Side-chain replacements in a minibinder against a Katanobacteria nucleotidyltransferase

The starting design is a 91-residue minibinder made of two helices joined by a loop, with a surface rich in lysine. Its target is a nucleotidyltransferase from Katanobacteria, on which it has no well-defined predicted position. All structures and outcomes described here are computed, and however plausible, none has been checked by experiment.

Target sequence: MAKKKTLDRKIRNQVYKYLAFIKRNGFRIEKAIVFGSFAKGNPKPWSDIDLCLVSPRFKGDNLEQAAQLAFLAHKIGLFIEPHLFHPHDLKEKFDPLADEIKKYGIEIKEENRSGKSSH

Starting binder sequence: MSELEILKKQLKYEEKIYKAKKKQVKGNPKARRRAQIIYKLPIRWLRRQIEKKMAKEAKKAKKKGKGKKKGKKKLKKFKKAIKKKFKALKR

In silico complex, binder last:
Amino acid sequence: MAKKKTLDRKIRNQVYKYLAFIKRNGFRIEKAIVFGSFAKGNPKPWSDIDLCLVSPRFKGDNLEQAAQLAFLAHKIGLFIEPHLFHPHDLKEKFDPLADEIKKYGIEIKEENRSGKSSH
Amino acid sequence: MSELEILKKQLKYEEKIYKAKKKQVKGNPKARRRAQIIYKLPIRWLRRQIEKKMAKEAKKAKKKGKGKKKGKKKLKKFKKAIKKKFKALKR
């Protein structure tokens, strides 16, 4: 049975909230991709959301930016593990993390009006 | 509450989160190593913000002719406490 991968709506909404919050704090994200256990559909109750954040500004040493992004998640009560990528980093041939993101990743695009219900 | 007090509360909170996460992943070496890397980042960032704020306050007190000894003493005390906590976190 072929089943299309979907991300739990609660998790998707948490990522939307986080992306909006970090944008207000000066982070411009080109692409956001959930991977890891939430994308594979096997999270534990205390799993953090693995979130790939792509920006051309994530070049060289990103340690301070990663620290701030992790803090911002906790500040709004979310447990998101940010992984900072330059756009070129996802194309790197010998990066097992990039390979996992390509294989199992679920991109979070700008909100389409999901729930176009007649209500 | 002052901005410095807010930052110190946030640091305590992040330290509690880190300890709880380490306990949650105790039996999983990969998860424990990842937790040590990721959960220490907000702690390090907050320590740096606190140090910057304390240095700013010490500089401001110097310009107003107040005793700079108070500002320096507070900063030294904070740095000593952080060094002690950093040793504990390495374990």
């Amino acid at each position: 049975m072929a089943k299309k991968k979907t991300l739990d709506r609660k998790i998707r909404n948490q990522v939307y909230k986080y992306l909006a919050f970090i944008k207000r704090n000066g982070f411009r994200i080109e692409k956001a991709i959930v991977f890891g256990s939430f994308a594979k559909g096997n999270p534990k109750p205390w799993s953090d959301i693995d979130l790939c954040l792509v920006s051309p500004r994530f070049k060289g040493d990103n340690l301070e930016q990663a620290a701030q992004l992790a803090f911002l998640a906790h500040k709004i009560g979310l447990f998101i593990e940010p992984h900072l990528f330059h756009p070129h980093d996802l194309k790197e041939k010998f990066d097992p993390l990039a390979d996992e993101i390509k294989k199992y990743g679920i991109e979070i695009k700008e909100e389409n009006r999901s729930g176009k219900s007649s209500h | 509450m002052s901005e410095l007090e807010i930052l110190k509360k946030q640091l305590k909170y992040e330290e509690k989160i880190y300890k709880a996460k380490k306990k949650q992943v105790k039996g999983n070496p990969k998860a424990r190593r990842r937790a040590q890397i990721i959960y220490k980042l907000p702690i390090r960032w907050l320590r740096r913000q606190i140090e910057k704020k304390m240095a700013k306050e010490a500089k401001k007190a110097k310009k107003k002719g107040k005793g700079k000894k108070k500002g320096k003493k507070k900063l030294k005390k904070f740095k000593k406490a952080i060094k002690k906590k950093f040793k504990a976190l390495k374990r």

Each candidate is built from, and compared with, the best design so far, called the template. Replacements always refer to the binder, and target residues are identified as such.

Candidate 1 combines p.Glu14Phe in the first helix with p.Leu41Ser, p.Leu46Gly and p.Lys52Pro in the second, and predicted binding is reduced. Neither design is placed reliably, so contacts cannot explain the loss. Glycine and proline both tend to destabilize helices, which may contribute.

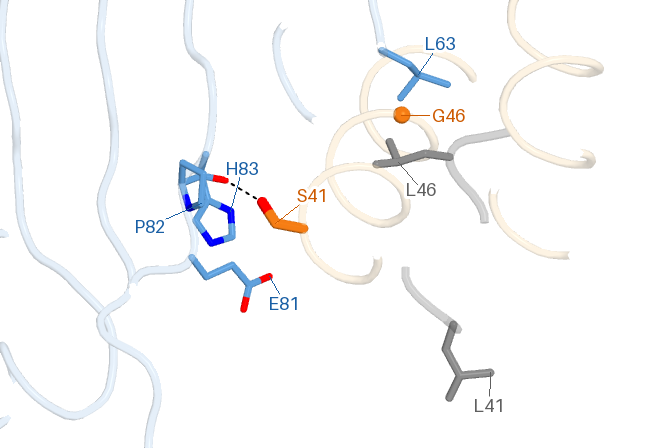
Replacements p.Leu41Ser and p.Leu46Gly (old side chains gray, new orange) are shown with target Leu63, Glu81, Pro82 and His83 (blue), the old binder overlaid on the new pose. Throughout, dashed lines are the polar contacts of just the one model drawn; the text follows the consensus of the predictions, so the two can differ.

Candidate 2 carries p.Tyr39Trp in the second helix and scores below the template. Tryptophan keeps the position aromatic but is bulkier and lacks the hydroxyl group. Without a dependable pose, either difference could be responsible.

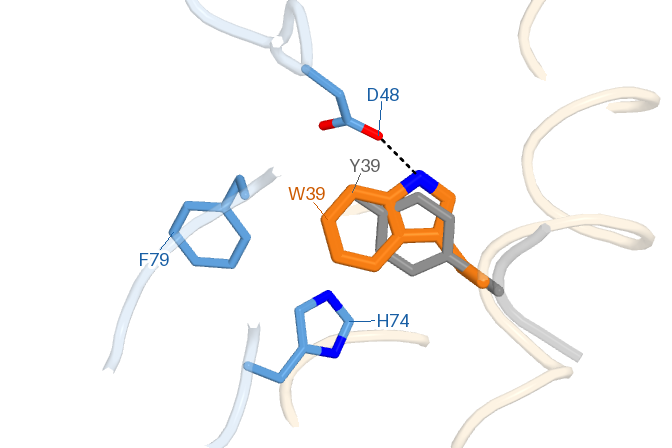
Replacement p.Tyr39Trp is shown with target Asp48, His74 and Phe79.

Candidate 3 brings together p.Gln10Leu, p.Glu14Lys, p.Leu41Tyr and p.Pro42Gly, and its predicted binding is reduced. The first helix loses an amide and has a charge reversed, while the second gains an aromatic ring beside a flexible glycine. The placement remains uncertain, and these effects cannot be separated.

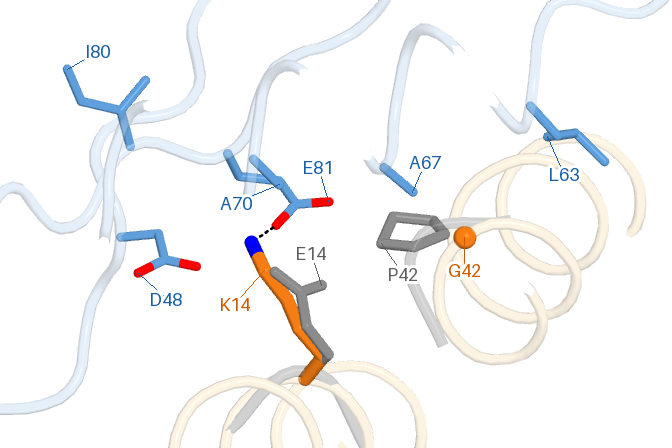
An overlay shows p.Glu14Lys and p.Pro42Gly with target Asp48, Leu63, Ala67, Ala70, Ile80 and Glu81.

In candidate 4, p.Lys21Met leaves predicted binding essentially unchanged. Methionine preserves a long, flexible side chain in the first helix while removing its charge, and it makes no consistent contact with the target. The template keeps Lys21.

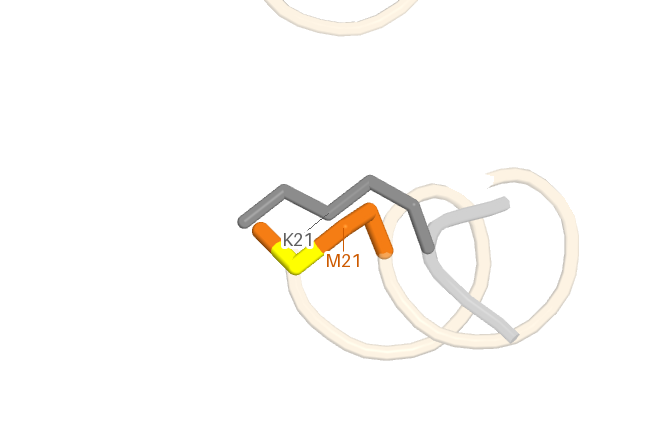
An overlay shows p.Lys21Met, with no target residue near enough to draw.

Candidate 5, with p.Trp45Leu, scores below the template. This second-helix position stays hydrophobic but gives up a broad, flat ring system. Aromatic surface may therefore matter here, although there are no trustworthy contacts to confirm it.

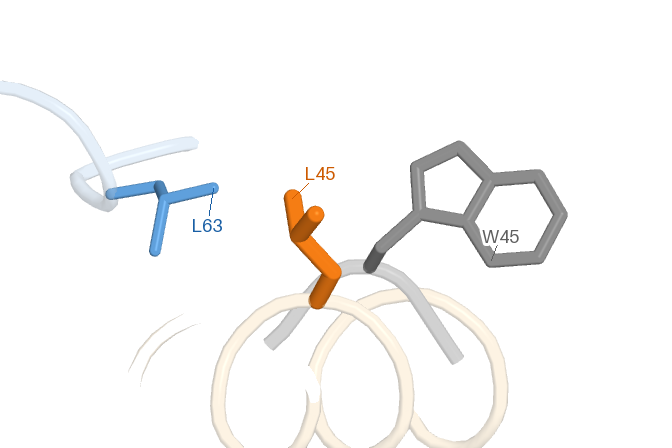
An overlay shows p.Trp45Leu with target Leu63.

Candidate 6 contains p.Ile17Leu in the first helix and p.Pro42Ile, p.Leu46Phe and p.Lys52His in the second. Predicted binding is reduced. Removing a proline usually makes a helix more regular, but in this combination it brings no net benefit, and the binder still finds no settled position.

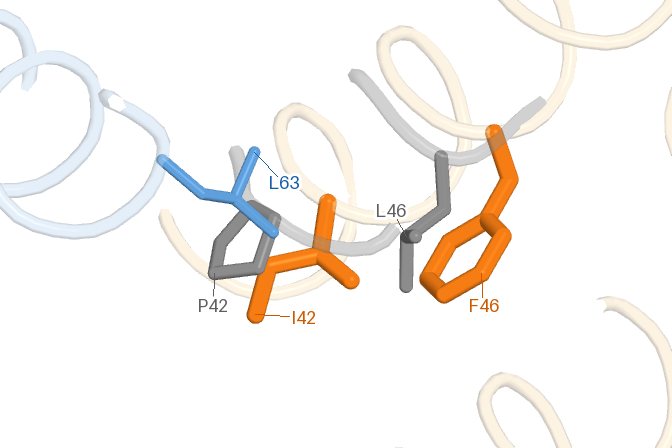
An overlay shows p.Pro42Ile and p.Leu46Phe with target Leu63.

With p.Arg34Asn, candidate 7 scores below the template. A long, positively charged side chain near the start of the second helix becomes a short, neutral amide. Lost reach or lost charge could account for the result, but neither pose is firm enough to identify a partner.

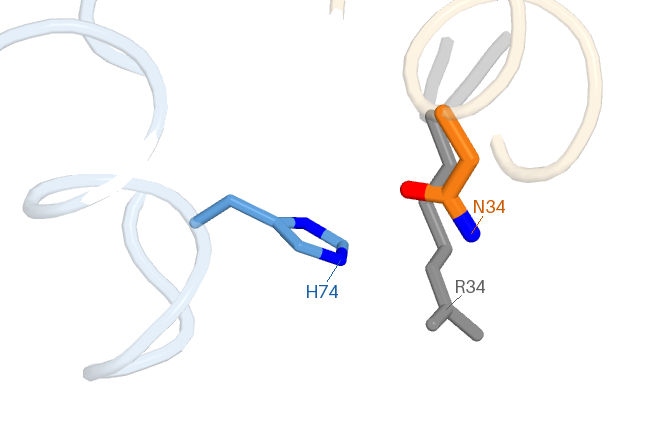
An overlay shows p.Arg34Asn with target His74.

Candidate 8 joins p.Glu14His and p.Gln24Lys in the first helix to p.Pro42His and p.Trp45Asp in the second, and predicted binding is reduced. Losing the ring at position 45 may contribute, as with leucine there, but the other replacements and an uncertain pose leave the cause open.

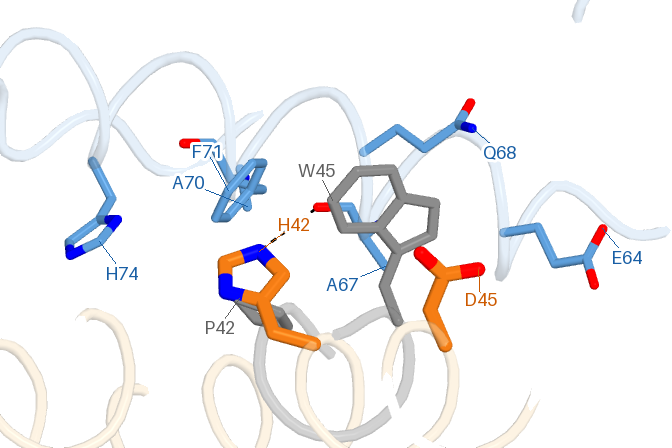
Replacements p.Pro42His and p.Trp45Asp are shown with target Glu64, Ala67, Gln68, Ala70, Phe71 and His74.

Candidate 9 introduces p.Leu41Lys and scores below the template. A hydrophobic side chain gives way to another positive charge on the already basic second helix. Useful nonpolar surface may be lost, though the model offers no reliable contacts to check.

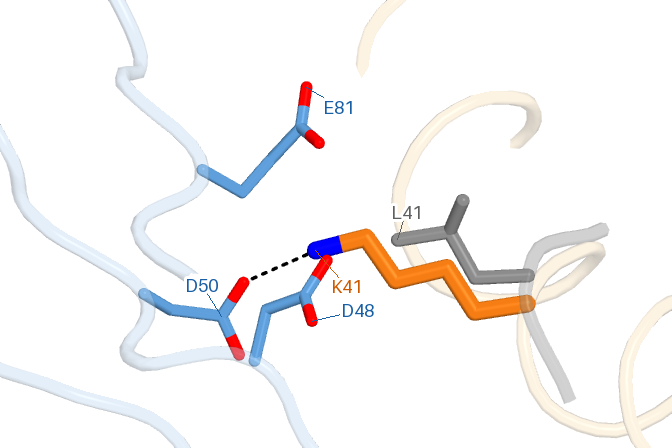
An overlay shows p.Leu41Lys with target Asp48, Asp50 and Glu81.

Candidate 10 carries p.Glu14Asn in the first helix with p.Trp45Tyr, p.Arg47Lys and p.Lys85Val in the second, and predicted binding is about the same. Position 45 stays aromatic and position 47 stays basic, while the other two lose their charges. With the pose unresolved, harmless replacements cannot be told from ones that cancel, and none is kept.

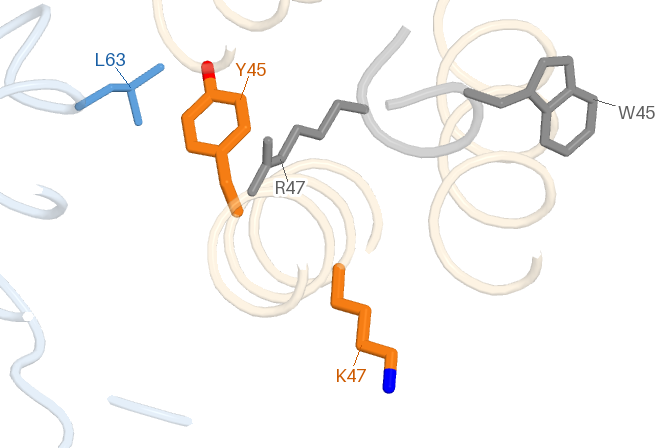
An overlay shows p.Trp45Tyr and p.Arg47Lys with target Leu63.

In candidate 11, p.Glu14Asp leaves predicted binding effectively unchanged. The acidic side chain on the first helix becomes one methylene group shorter, and the binder's location stays undefined. Glu14 is retained.

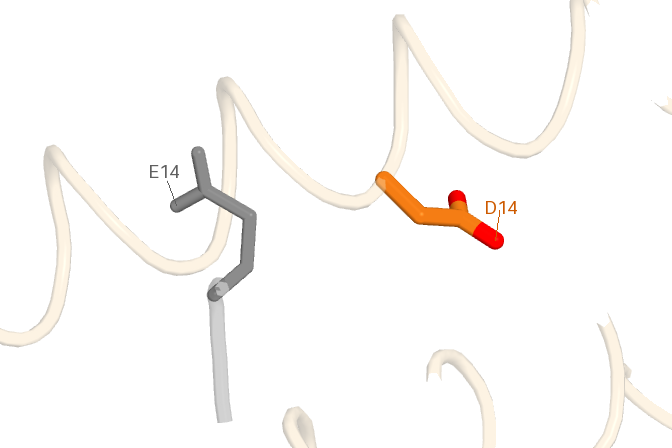
An overlay shows p.Glu14Asp, with no target residue near enough to draw.

Candidate 12 has p.Leu41Ala, and predicted binding is reduced. No dependable contacts are available, but alanine suits a helix well, so disrupted folding seems unlikely. Taken with the lysine result, this suggests that the hydrophobic bulk of leucine is useful. The starting design is still the template.

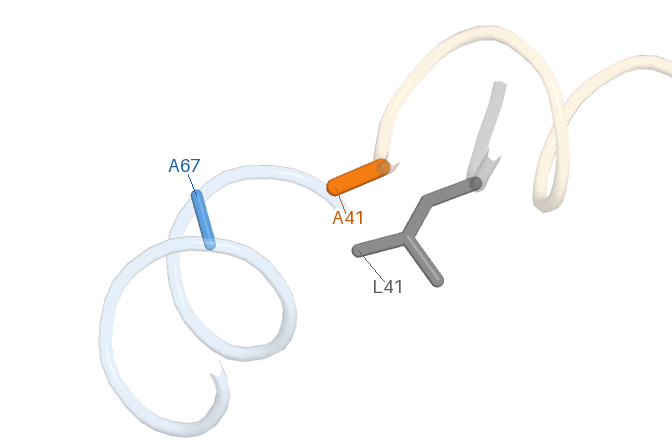
An overlay shows p.Leu41Ala with target Ala67.

Candidate 13 introduces p.Arg48Thr in the second helix and scores above the template. The binder now has a pose from which contacts can be read, yet Thr48 itself has no persistent partner on the target. The benefit is presumably indirect, perhaps arising from the removal of a bulky positive group from a basic helix. This candidate becomes the template.

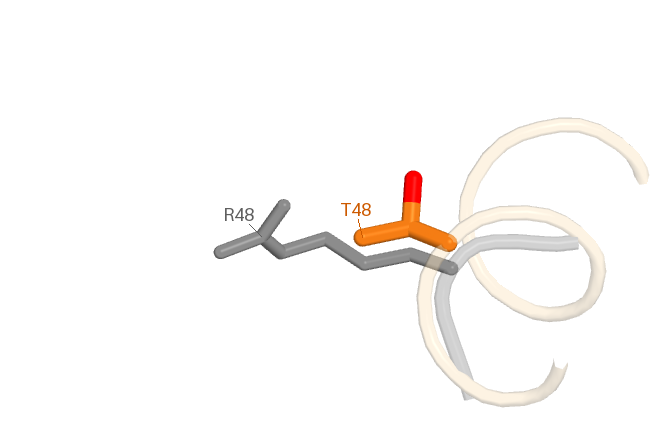
Replacement p.Arg48Thr is shown, with no target residue near enough to draw.

Candidate 14 carries p.Gln10Asp in the first helix, and predicted binding is greatly improved. In the template, Gln10 rests against Phe71 on a target helix. Asp10 preserves that contact and adds a salt bridge to target Lys75, one turn further along. The likely explanation is that a carboxylate complements the lysine's charge as a neutral amide cannot, without giving up the packing. Asp10 joins Thr48 in the template.

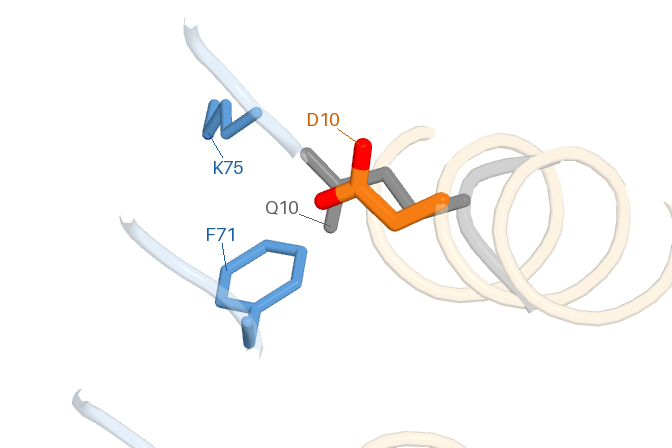
Replacement p.Gln10Asp is shown with target Phe71 and Lys75.

Candidate 15 combines p.Lys22Met, p.Asn28Arg, p.Trp45Tyr and p.Ile82Leu, and predicted binding is improved. In the binder's loop, Asn28 only grazes target Trp46, whereas the longer Arg28 lies against it, a pairing common between arginine and aromatic rings. On the second helix, Trp45 covers target Glu64, Ala67, Gln68 and Phe71. The smaller Tyr45 gives up Glu64, keeps the others and adds a hydrogen bond to target Gln68.

Position 22 in the first helix and position 82 in the second make no lasting target contact before or after. Arg28 and Tyr45 are thus the more plausible contributors, but neither is tested alone. All four replacements pass into the template.

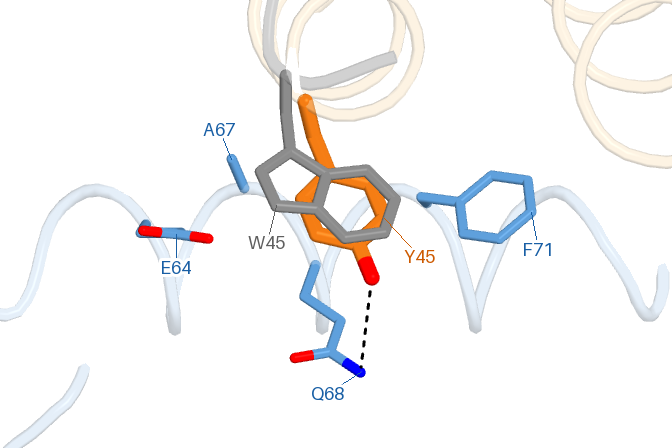
Replacement p.Trp45Tyr is shown with target Glu64, Ala67, Gln68 and Phe71.

Candidate 16, with p.Tyr39Met, scores below the template. Tyr39 fits against target Asp48, His74 and Phe79 and forms a hydrogen bond to that aspartate. Methionine retains only a glancing contact with target His74. Since tryptophan also reduces predicted binding in the starting design, the site appears to favor a ring of tyrosine's size with a polar tip, and hydrophobicity alone seems insufficient. Tyr39 stays.

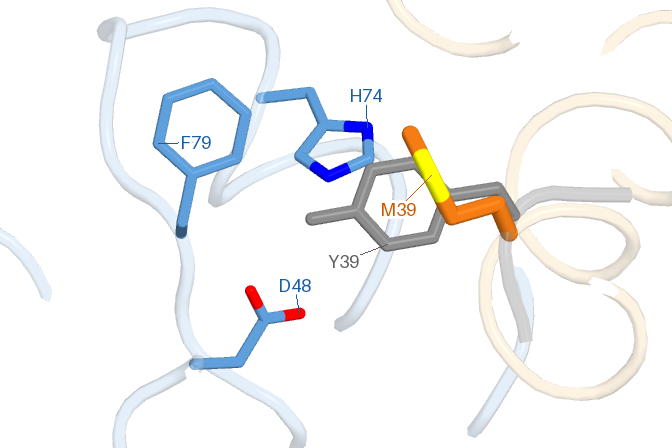
Replacement p.Tyr39Met is shown with target Asp48, His74 and Phe79.

Candidate 17 contains p.Glu14Thr, p.Arg34Asn, p.Leu41Tyr and p.Tyr45His, and predicted binding is sharply reduced. In the template, Glu14 lies against target Phe71 and His74 and hydrogen bonds to the histidine, while Arg34 forms salt bridges with target Asp50 and Glu81. Leu41 meets target Ala67, and Tyr45 sits on the same target helix.

The candidate no longer has a reliable pose, plausibly because several parts of the interface are disturbed at once. The p.Arg34Asn replacement is unfavorable by itself in candidate 7, but its share of this larger loss is unknown. The template stands.

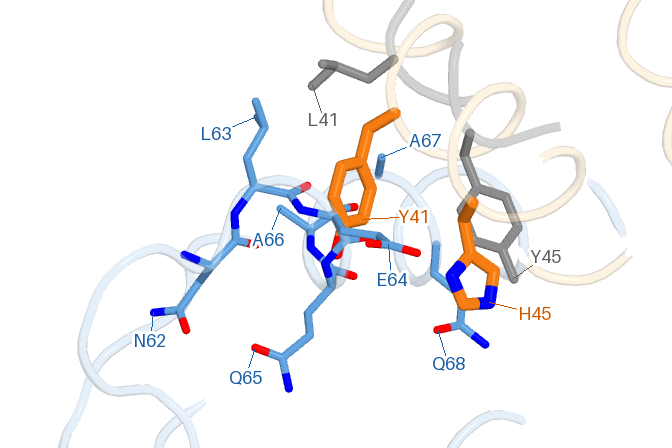
Replacements p.Tyr45His and p.Leu41Tyr are shown with target Asn62 through Gln68, the candidate overlaid on the template's pose.

In candidate 18, p.Arg34Lys leaves predicted binding about unchanged. Arginine pairs with both Asp50 and Glu81 on the target's strands, whereas lysine pairs with Glu81 alone. Because neutral asparagine fares worse at this position, a positive charge on a long side chain seems to matter more than engaging both acids. The template keeps Arg34.

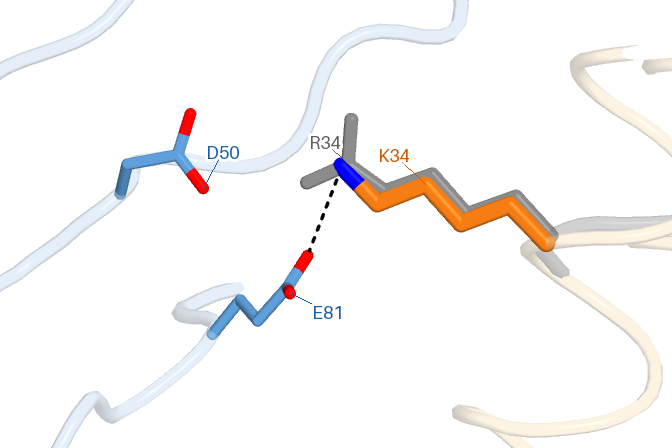
Replacement p.Arg34Lys is shown with target Asp50 and Glu81.

The best design overall is candidate 15, which carries p.Gln10Asp, p.Lys22Met, p.Asn28Arg, p.Trp45Tyr, p.Arg48Thr and p.Ile82Leu. It scores far above the starting design, and its interface is predicted with confidence.

Final binder sequence: MSELEILKKDLKYEEKIYKAKMKQVKGRPKARRRAQIIYKLPIRYLRTQIEKKMAKEAKKAKKKGKGKKKGKKKLKKFKKALKKKFKALKR

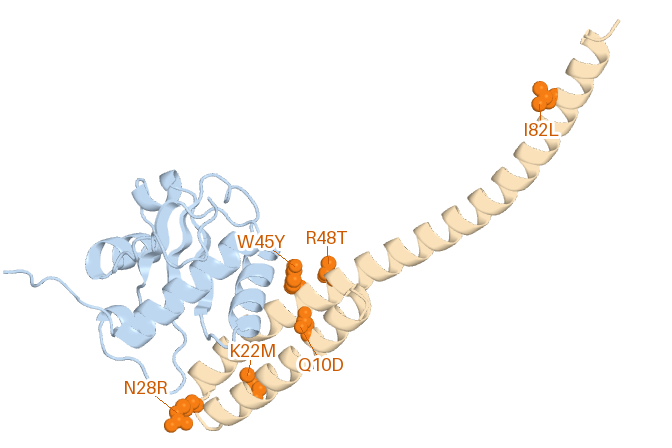
The whole final complex is shown with the target pale blue, the binder pale orange and the side chains that differ from the start as orange spheres.

The predictions favor a binder that covers the target's helical surface around Ala67, Ala70, Phe71 and His74 and complements the charges at its edges. Binder Ile17, Leu41, Pro42 and Leu46 supply nonpolar packing, while Glu14 and Tyr45 combine packing with hydrogen bonds. Position 41 appears to prefer leucine, and position 45 tyrosine or tryptophan. At one edge, an acidic residue at binder position 10 facing target Lys75 gives the clearest single gain. At the other, binder Gln49 and Lys52 engage target Glu64, although neither is tested alone.

Toward the target's strands and loops, the predictions favor tyrosine at binder position 39, beside target Asp48, and arginine or lysine at position 34, within reach of target Glu81. Binder Gln24, Val25, Arg28 and Ala31 gather around target Trp46. Binder Lys21 forms a salt bridge with target Asp48, though methionine is tolerated there in the starting design. Away from the direct contacts, threonine is preferred to arginine at position 48.

The replacements to avoid, on these predictions, are a short neutral side chain at position 34, methionine or tryptophan at 39, alanine or lysine at 41, and leucine at 45. New glycines or prolines in the second helix also warrant caution, although the evidence against them comes only from combined replacements.